The surface that the binder covered on its target, an HTH merR-type domain-containing protein, was a patch of strands with an adjoining loop. Lysines lay there among hydrophobic side chains, and the binder, a 65-residue minibinder, placed two helices against them.

Target sequence: MISKKPIANKFYKYAGSIVKIKKISKLKNKIFIEKLTNKEIITIPYEQSEILIIRLYTVGEVAKIVERRPDTLRKYERKNLIPSASKFGDEYPGYASWRYYDESAVYEMVEFFNQRTQGRPITQSSIGVSNKIKLLDQKIKLHR

Starting binder sequence: MSERERRQAEIRAIEAEIRRLNEEWVRAVAEAFQNGRELDPALDRAFDERFEALNKRLRALKAQQ

The predicted pose of the binder on its target:
């Protein structure tokens, strides 16, 4: 499983909106998040973060994770070989043209590019589902 | 007022002060970010020292029970 620990300066979905974590204090049980719609700073409890926030990955982050250039990701997206990135949109000033993937899309992309770098596809029968998930988690953690 | 009752009242007062200090810290951190800055690290450490002093006193009082 991908680590669900919150990470400062990364993007998350919170209450249907995209936010950015600005500061984390595990000891004081606080995470400061910036609502990207209006730059308002609010807090949420650290101990509830796994329930309250969901990690989003920018195209640049995923490019580093799969060890490809962003242009390569767009090439394969246009060919419908990998998931399409979502746009932040006009409601997020300064980020409207930014693109992102959710966690499930990142897993699919890592699996796709990993098969192509090894020359022969890795099948479910050659690697157990638990082992495959652990391998994908390791690649994602290395390139956060 | 008994010794036990006095101790419990002090515990409640310290817990209230910890909550008040936490609210003050949250406001200071948020205000800094809203102004495009991080809270001054020296000030943040000063908050931590105040939290630690109160928590140390609270633990000592609770240990007397």
């Amino acid at each position: 499983m991908i680590s669900k620990k919150p990470i400062a300066n990364k993007f998350y979905k919170y209450a249907g909106s995209i936010v950015k974590i600005k500061k984390i204090s595990k000891l004081k049980n606080k995470i400061f998040i910036e609502k990207l719609t209006n730059k308002e700073i609010i807090t949420i409890p650290y101990e509830q973060s796994e329930i309250l926030i969901i990690r989003l990955y920018t195209v640049g982050e995923v490019a580093k994770i799969v060890e490809r250039r962003p242009d390569t990701l767009r090439k394969y997206e246009r060919k419908n070989l990998i998931p399409s990135a979502s746009k932040f949109g006009d409601e997020y000033p300064g980020y409207a043209s930014w693109r992102y993937y959710d966690e499930s899309a990142v897993y699919e992309m890592v699996e796709f590019f990993n098969q192509r770098t090894q020359g022969r596809p890795i099948t479910q029968s050659s690697i157990g589902v638990s082992n495959k998930i652990k391998l994908l988690d390791q690649k994602i953690k290395l390139h956060r | 007022m008994s010794e036990r009752e006095r101790r419990q009242a002090e515990i409640r007062a310290i817990e209230a002060e910890i909550r008040r200090l936490n609210e003050e810290w949250v406001r200071a951190v948020a205000e800094a970010f809203q102004n495009g800055r991080e809270l001054d690290p020296a000030l943040d450490r000063a908050f931590d020292e105040r939290f630690e002093a109160l928590n140390k006193r609270l633990r000592a009082l609770k240990a007397q029970q």

All structures and binding outcomes here were computed, and none was measured.

In the starting design, the binder's first helix supplied most of the nonpolar contact. W25 lay against target S25, K28, K30 and F32, V26 against target K30 and F32, and V29 against target K23 and F32. Farther along, A30 met target I41, and F33 rested on target K22, K23 and I41. On the second helix, D44 formed a salt bridge with target K23, while D48 formed one with target K28, which also lay against binder F51. Each new design was built from the working design, meaning the best so far, and compared with it.

As long as A30->I was included, the binder was predicted to outbind the starting design. The alanine on the first helix had touched target I41, whereas the larger, branched isoleucine reached target F32. On the second helix, D48, F51 and E52 also gained contact with target L27. A closer nonpolar fit across both helices probably explained the gain, and I30 entered the working design.

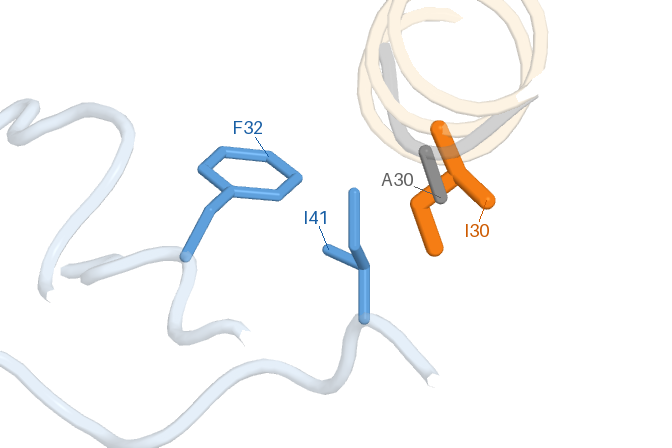
A30->I is shown with target F32 and I41, with the old side chain in gray, the new one in orange and the target residues in blue. Only one of the repeated predictions is pictured each time, with dashes for its possible hydrogen bonds; the text counts only contacts that most of the models share.

The N55->Q change seemed to help predicted binding. Asparagine at this second-helix position had made no lasting contact with the target, while glutamine, one methylene longer, just grazed target L27. So light a touch offered only a partial explanation. Q55 was carried forward.

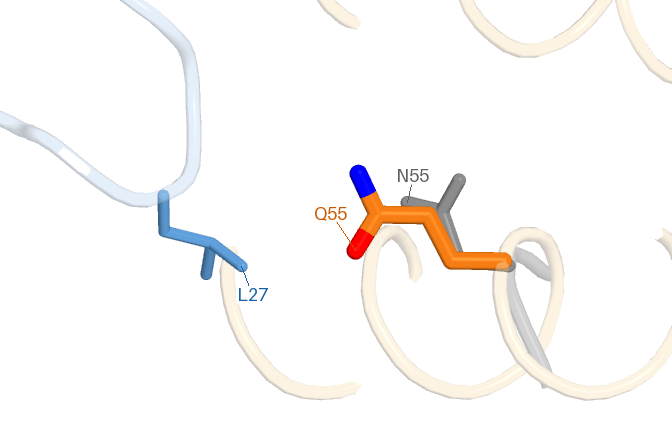
N55->Q is shown beside target L27.

In the presence of F33->Y + F51->M, modelled binding appeared greatly diminished. Binder F33 had rested on target K22, K23 and I41, and binder F51 on target K28, but the new design could not be placed reliably on the target. One mutation added a polar hydroxyl and the other removed an aromatic ring, and this design alone could not divide the blame. Neither was kept.

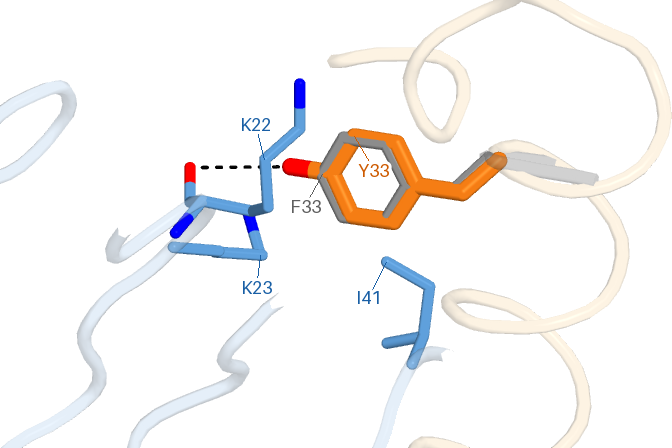
F33->Y is shown with target K22, K23 and I41.

With W25->Y included, the binder was expected to underperform the working design. Tyrosine kept the contacts with target S25, K28 and F32 and added a hydrogen bond to that serine, but it lost target K30. Elsewhere, binder V26 reached target T43 and binder D44 gained a salt bridge with target K28. These additions apparently did not make up for the broad face of the tryptophan ring, so W25 stayed.

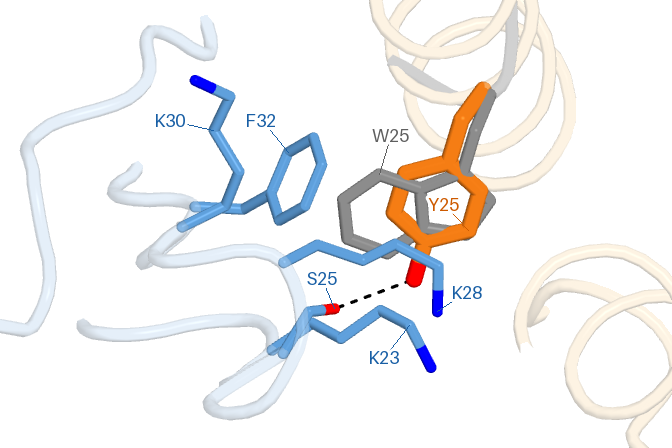
W25->Y is shown among target K23, S25, K28, K30 and F32.

The D48->E change seemed to hurt predicted binding badly. Glutamate still lay against target L27, but the salt bridge that aspartate had made with target K28 was gone. Both side chains carry the same charge, so the likely cause was geometry: an extra methylene can move a carboxylate out of register with its partner. D48 was retained.

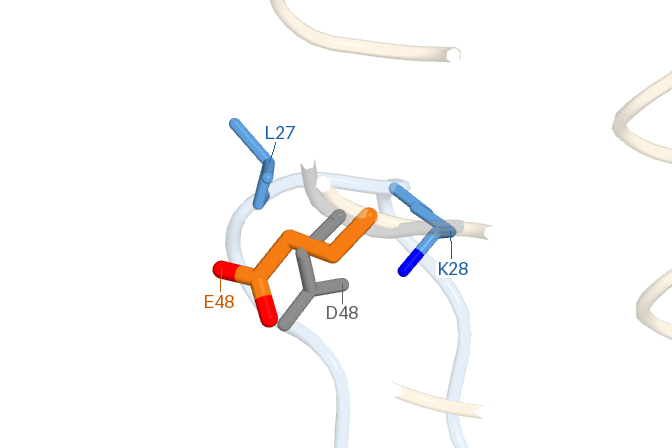
D48->E is shown with target L27 and K28.

In the presence of F51->E, computed binding appeared much weaker. The phenylalanine on the second helix had leaned on target K28, and with glutamate no dependable binding arrangement emerged. An acid near a lysine can look attractive, but much of a lysine side chain is hydrocarbon, and this position seemed to need a nonpolar partner for it. The mutation was dropped.

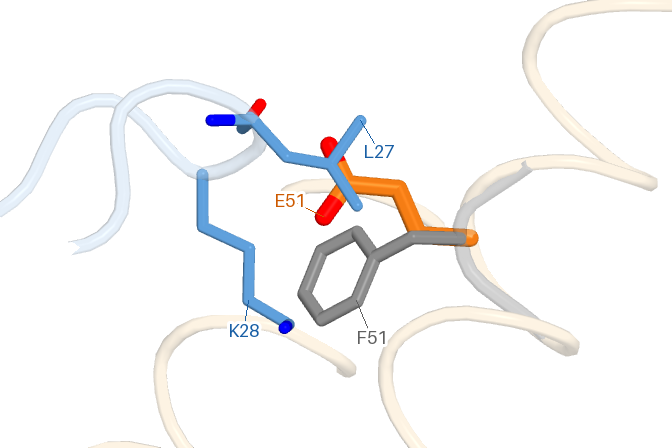
F51->E is shown with target L27 and K28, the variant laid onto the earlier design's pose.

As long as it carried W25->F + Q55->K, the binder was predicted to fall far short of the working design. Binder W25 had spanned target S25, K28, K30 and F32, and Q55 had brushed target L27. After the mutations, the binder's placement was uncertain. The smaller ring may have covered too little, or the new positive charge may have been unwelcome near a lysine-rich surface. Both mutations were discarded.

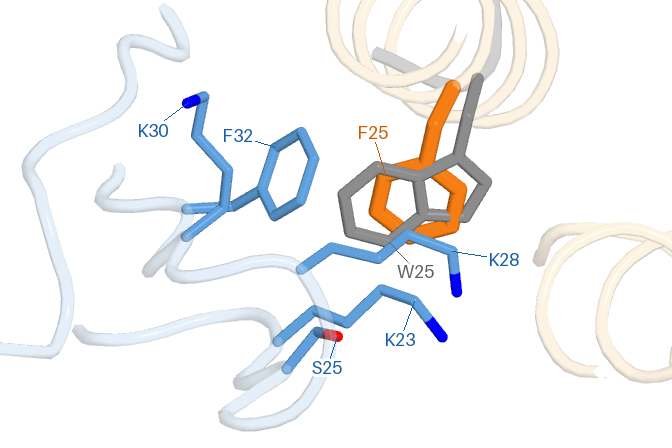
W25->F is shown with target K23, S25, K28, K30 and F32, the variant superimposed on the earlier design's pose.

The F51->M change, now made alone, seemed to hurt modelled binding. Methionine preserved the contact with target K28 and also lay against target L27, so no lost partner explained the result. A flexible chain may simply have fitted less well than a flat, rigid ring. The loss was smaller than with F33->Y + F51->M, suggesting that the tyrosine had done harm of its own in that pair. F51 remained.

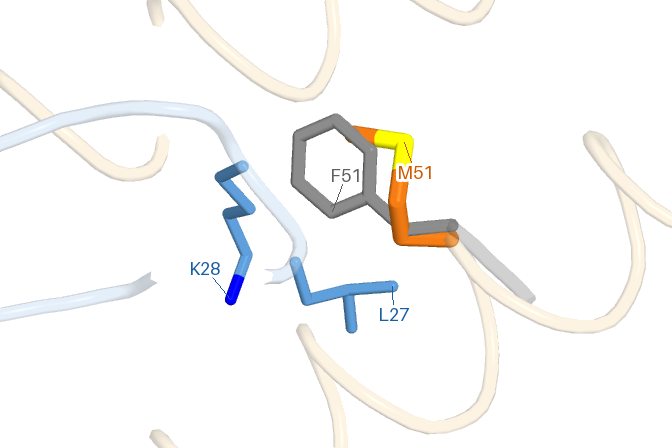
F51->M is shown beside target L27 and K28.

In the presence of D44->E + D48->Q, predicted binding appeared sharply reduced. The aspartates had formed salt bridges with target K23 and K28. Now the binder sat differently, with E44 finding no steady partner and Q48 lying against target G16. Lengthening one acid while lengthening and neutralizing the other probably removed interactions that had held the second helix in position. The working design kept both aspartates.

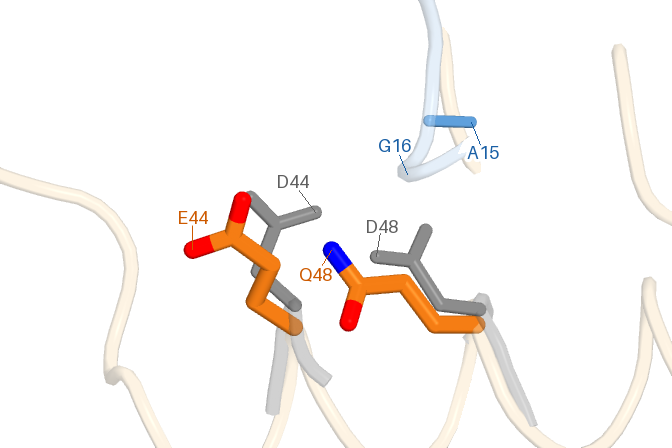
D44->E + D48->Q is shown with target A15 and G16, the old binder laid onto the new pose.

With A28->L + F47->L included, the binder was expected to outbind the working design. Binder position 28, on the first helix, made no persistent target contact before or after. Position 47, on the second, only skimmed target K28 with either side chain. The contacts therefore did not explain the gain, and neither mutation could be credited alone. Both leucines were carried forward.

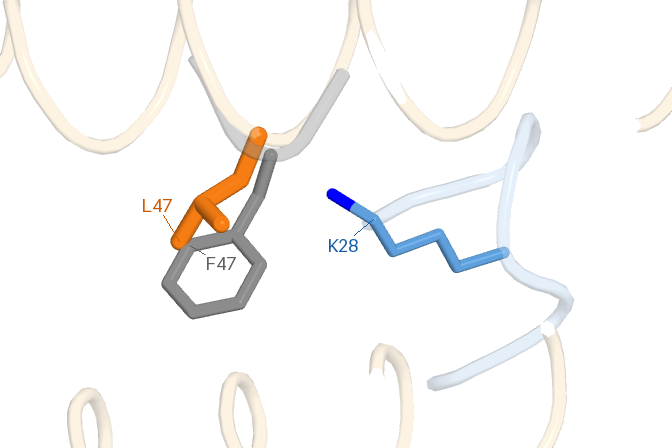
F47->L is shown beside target K28.

The R37->G change seemed to do essentially nothing to predicted binding. This residue sat in the loop between the binder's helices, and neither arginine nor glycine engaged the target steadily, which was consistent with the outcome. The working design kept R37.

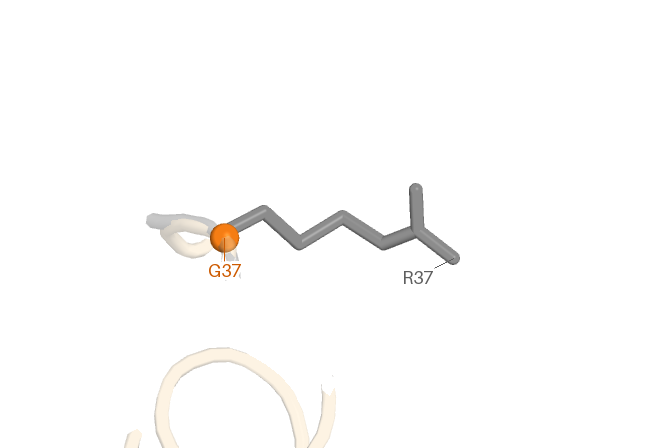
R37->G is shown with no target residue close enough to be drawn.

In the presence of D44->N, computed binding appeared greatly diminished. The salt bridge with target K23 gave way to glancing contacts with target K23 and K28. Asparagine is nearly the same size as aspartate but has no charge, so this mutation pointed to the charge itself as the main contribution of binder position 44. It was not kept.

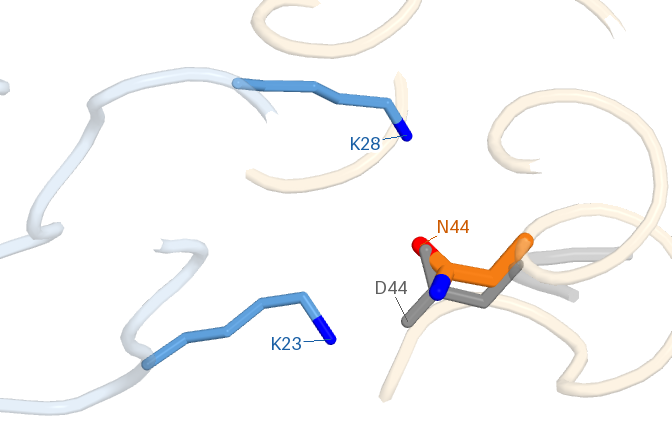
D44->N is shown with target K23 and K28.

As long as E52->Y was included, the binder was predicted to underperform the working design. The glutamate on the second helix had rested against target L27, whereas tyrosine made no lasting target contact. A larger, more hydrophobic side chain adds packing only if it can point toward its partner, and this one apparently could not. E52 stayed.

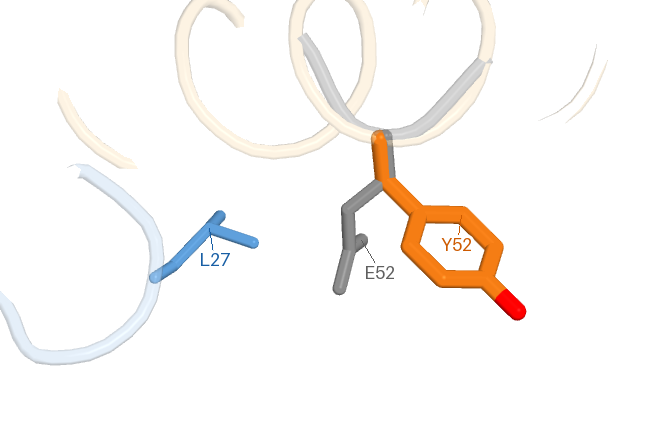
E52->Y is shown with target L27.

The K62->R change seemed to leave modelled binding about where it was. Near the end of the second helix, one positive side chain replaced another, and neither had a steady partner on the target. The mutation was not carried forward.

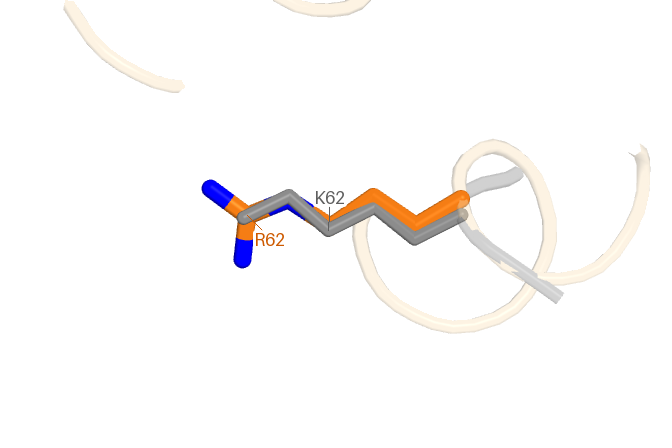
K62->R is shown with no target residue near enough to appear.

In the presence of F33->L + D44->Q, predicted binding appeared far weaker. The mutations removed both the ring that had covered target K22, K23 and I41 and the charge that had paired with target K23, and no trustworthy placement of the binder remained. Given the result of D44->N, the lost charge may have been enough, so the effect of leucine stayed unknown. Both were set aside.

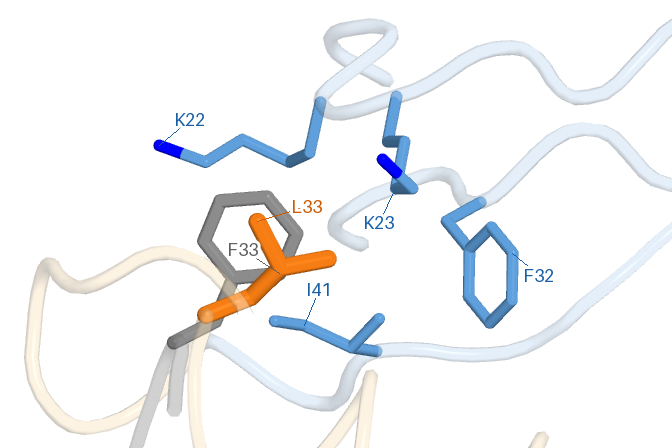
F33->L is shown with target K22, K23, F32 and I41.

With L47->S included, the binder was expected to outbind the working design. Leucine, like phenylalanine before it, had only grazed target K28, but serine formed a hydrogen bond with it. This spot on the second helix seemed better suited to a small polar group that could engage the lysine than to nonpolar bulk that hardly met it. S47 joined the working design.

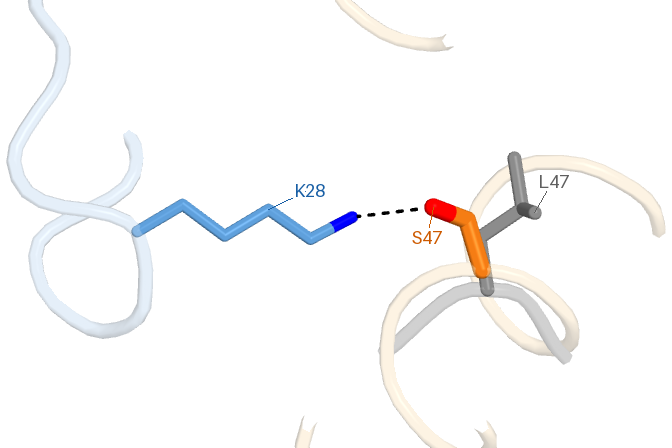
L47->S is shown beside target K28.

The F33->S + F51->W change seemed to hurt predicted binding. Serine at binder position 33 lost target K23 and only brushed target K22 and I41, while tryptophan at 51 kept the contacts with target L27 and K28. The lost packing at 33 was the likelier cause, although the two mutations were not separated. Neither was adopted.

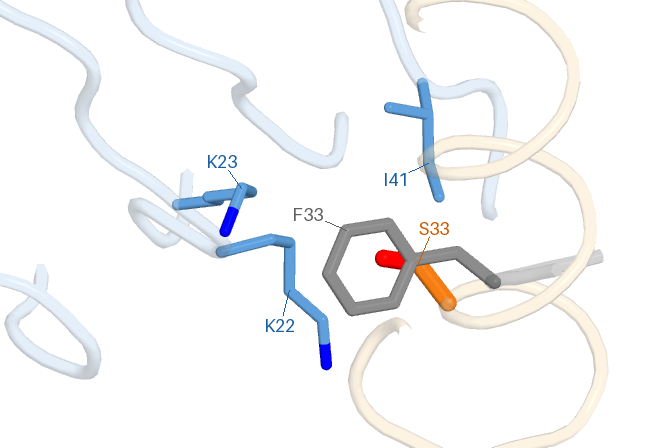
F33->S is shown with target K22, K23 and I41.

The best design overall carried A28->L + A30->I + F47->S + N55->Q, with position 47 having passed through leucine. It was predicted to bind far better than the starting design, and its interface was modelled with confidence.

Final binder sequence: MSERERRQAEIRAIEAEIRRLNEEWVRLVIEAFQNGRELDPALDRASDERFEALQKRLRALKAQQ

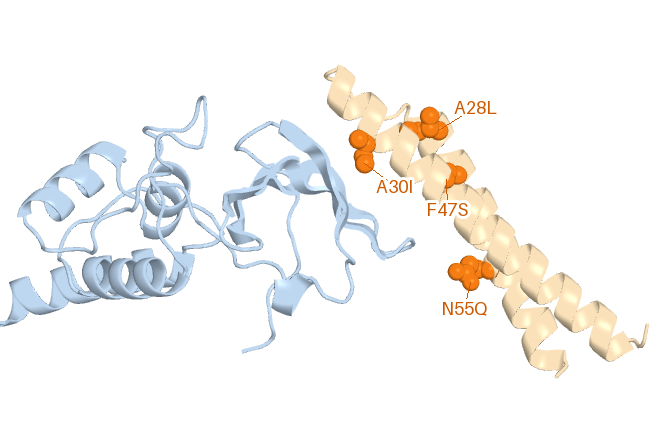
The whole final complex is shown with the target in pale blue, the binder in pale orange and the side chains that differ from the start as orange spheres.

Taken together, the predictions favored a binder whose first helix laid a nonpolar face over the target's strands. That face had a broad tryptophan at 25, valines at 26 and 29 against target F32, and isoleucine at 30, which in the final complex reached both target F32 and I41. Phenylalanine at 33 covered target K22, K23 and I41, though it was only ever mutated alongside another residue.

On the second helix, the predictions favored short acids at 44 and 48 for target K23 and K28, with a hydrogen-bonding serine at 47 and a phenylalanine at 51 also gathered around target K28. Glutamate at 52 and glutamine at 55 were preferred near target L27, while the mutations at binder positions 37 and 62 mattered little. The predictions argued against shrinking the ring at 25, neutralizing the acid at 44, lengthening the acid at 48, placing tyrosine at 52, or replacing the ring at 51 with a flexible chain or, worse, an acid.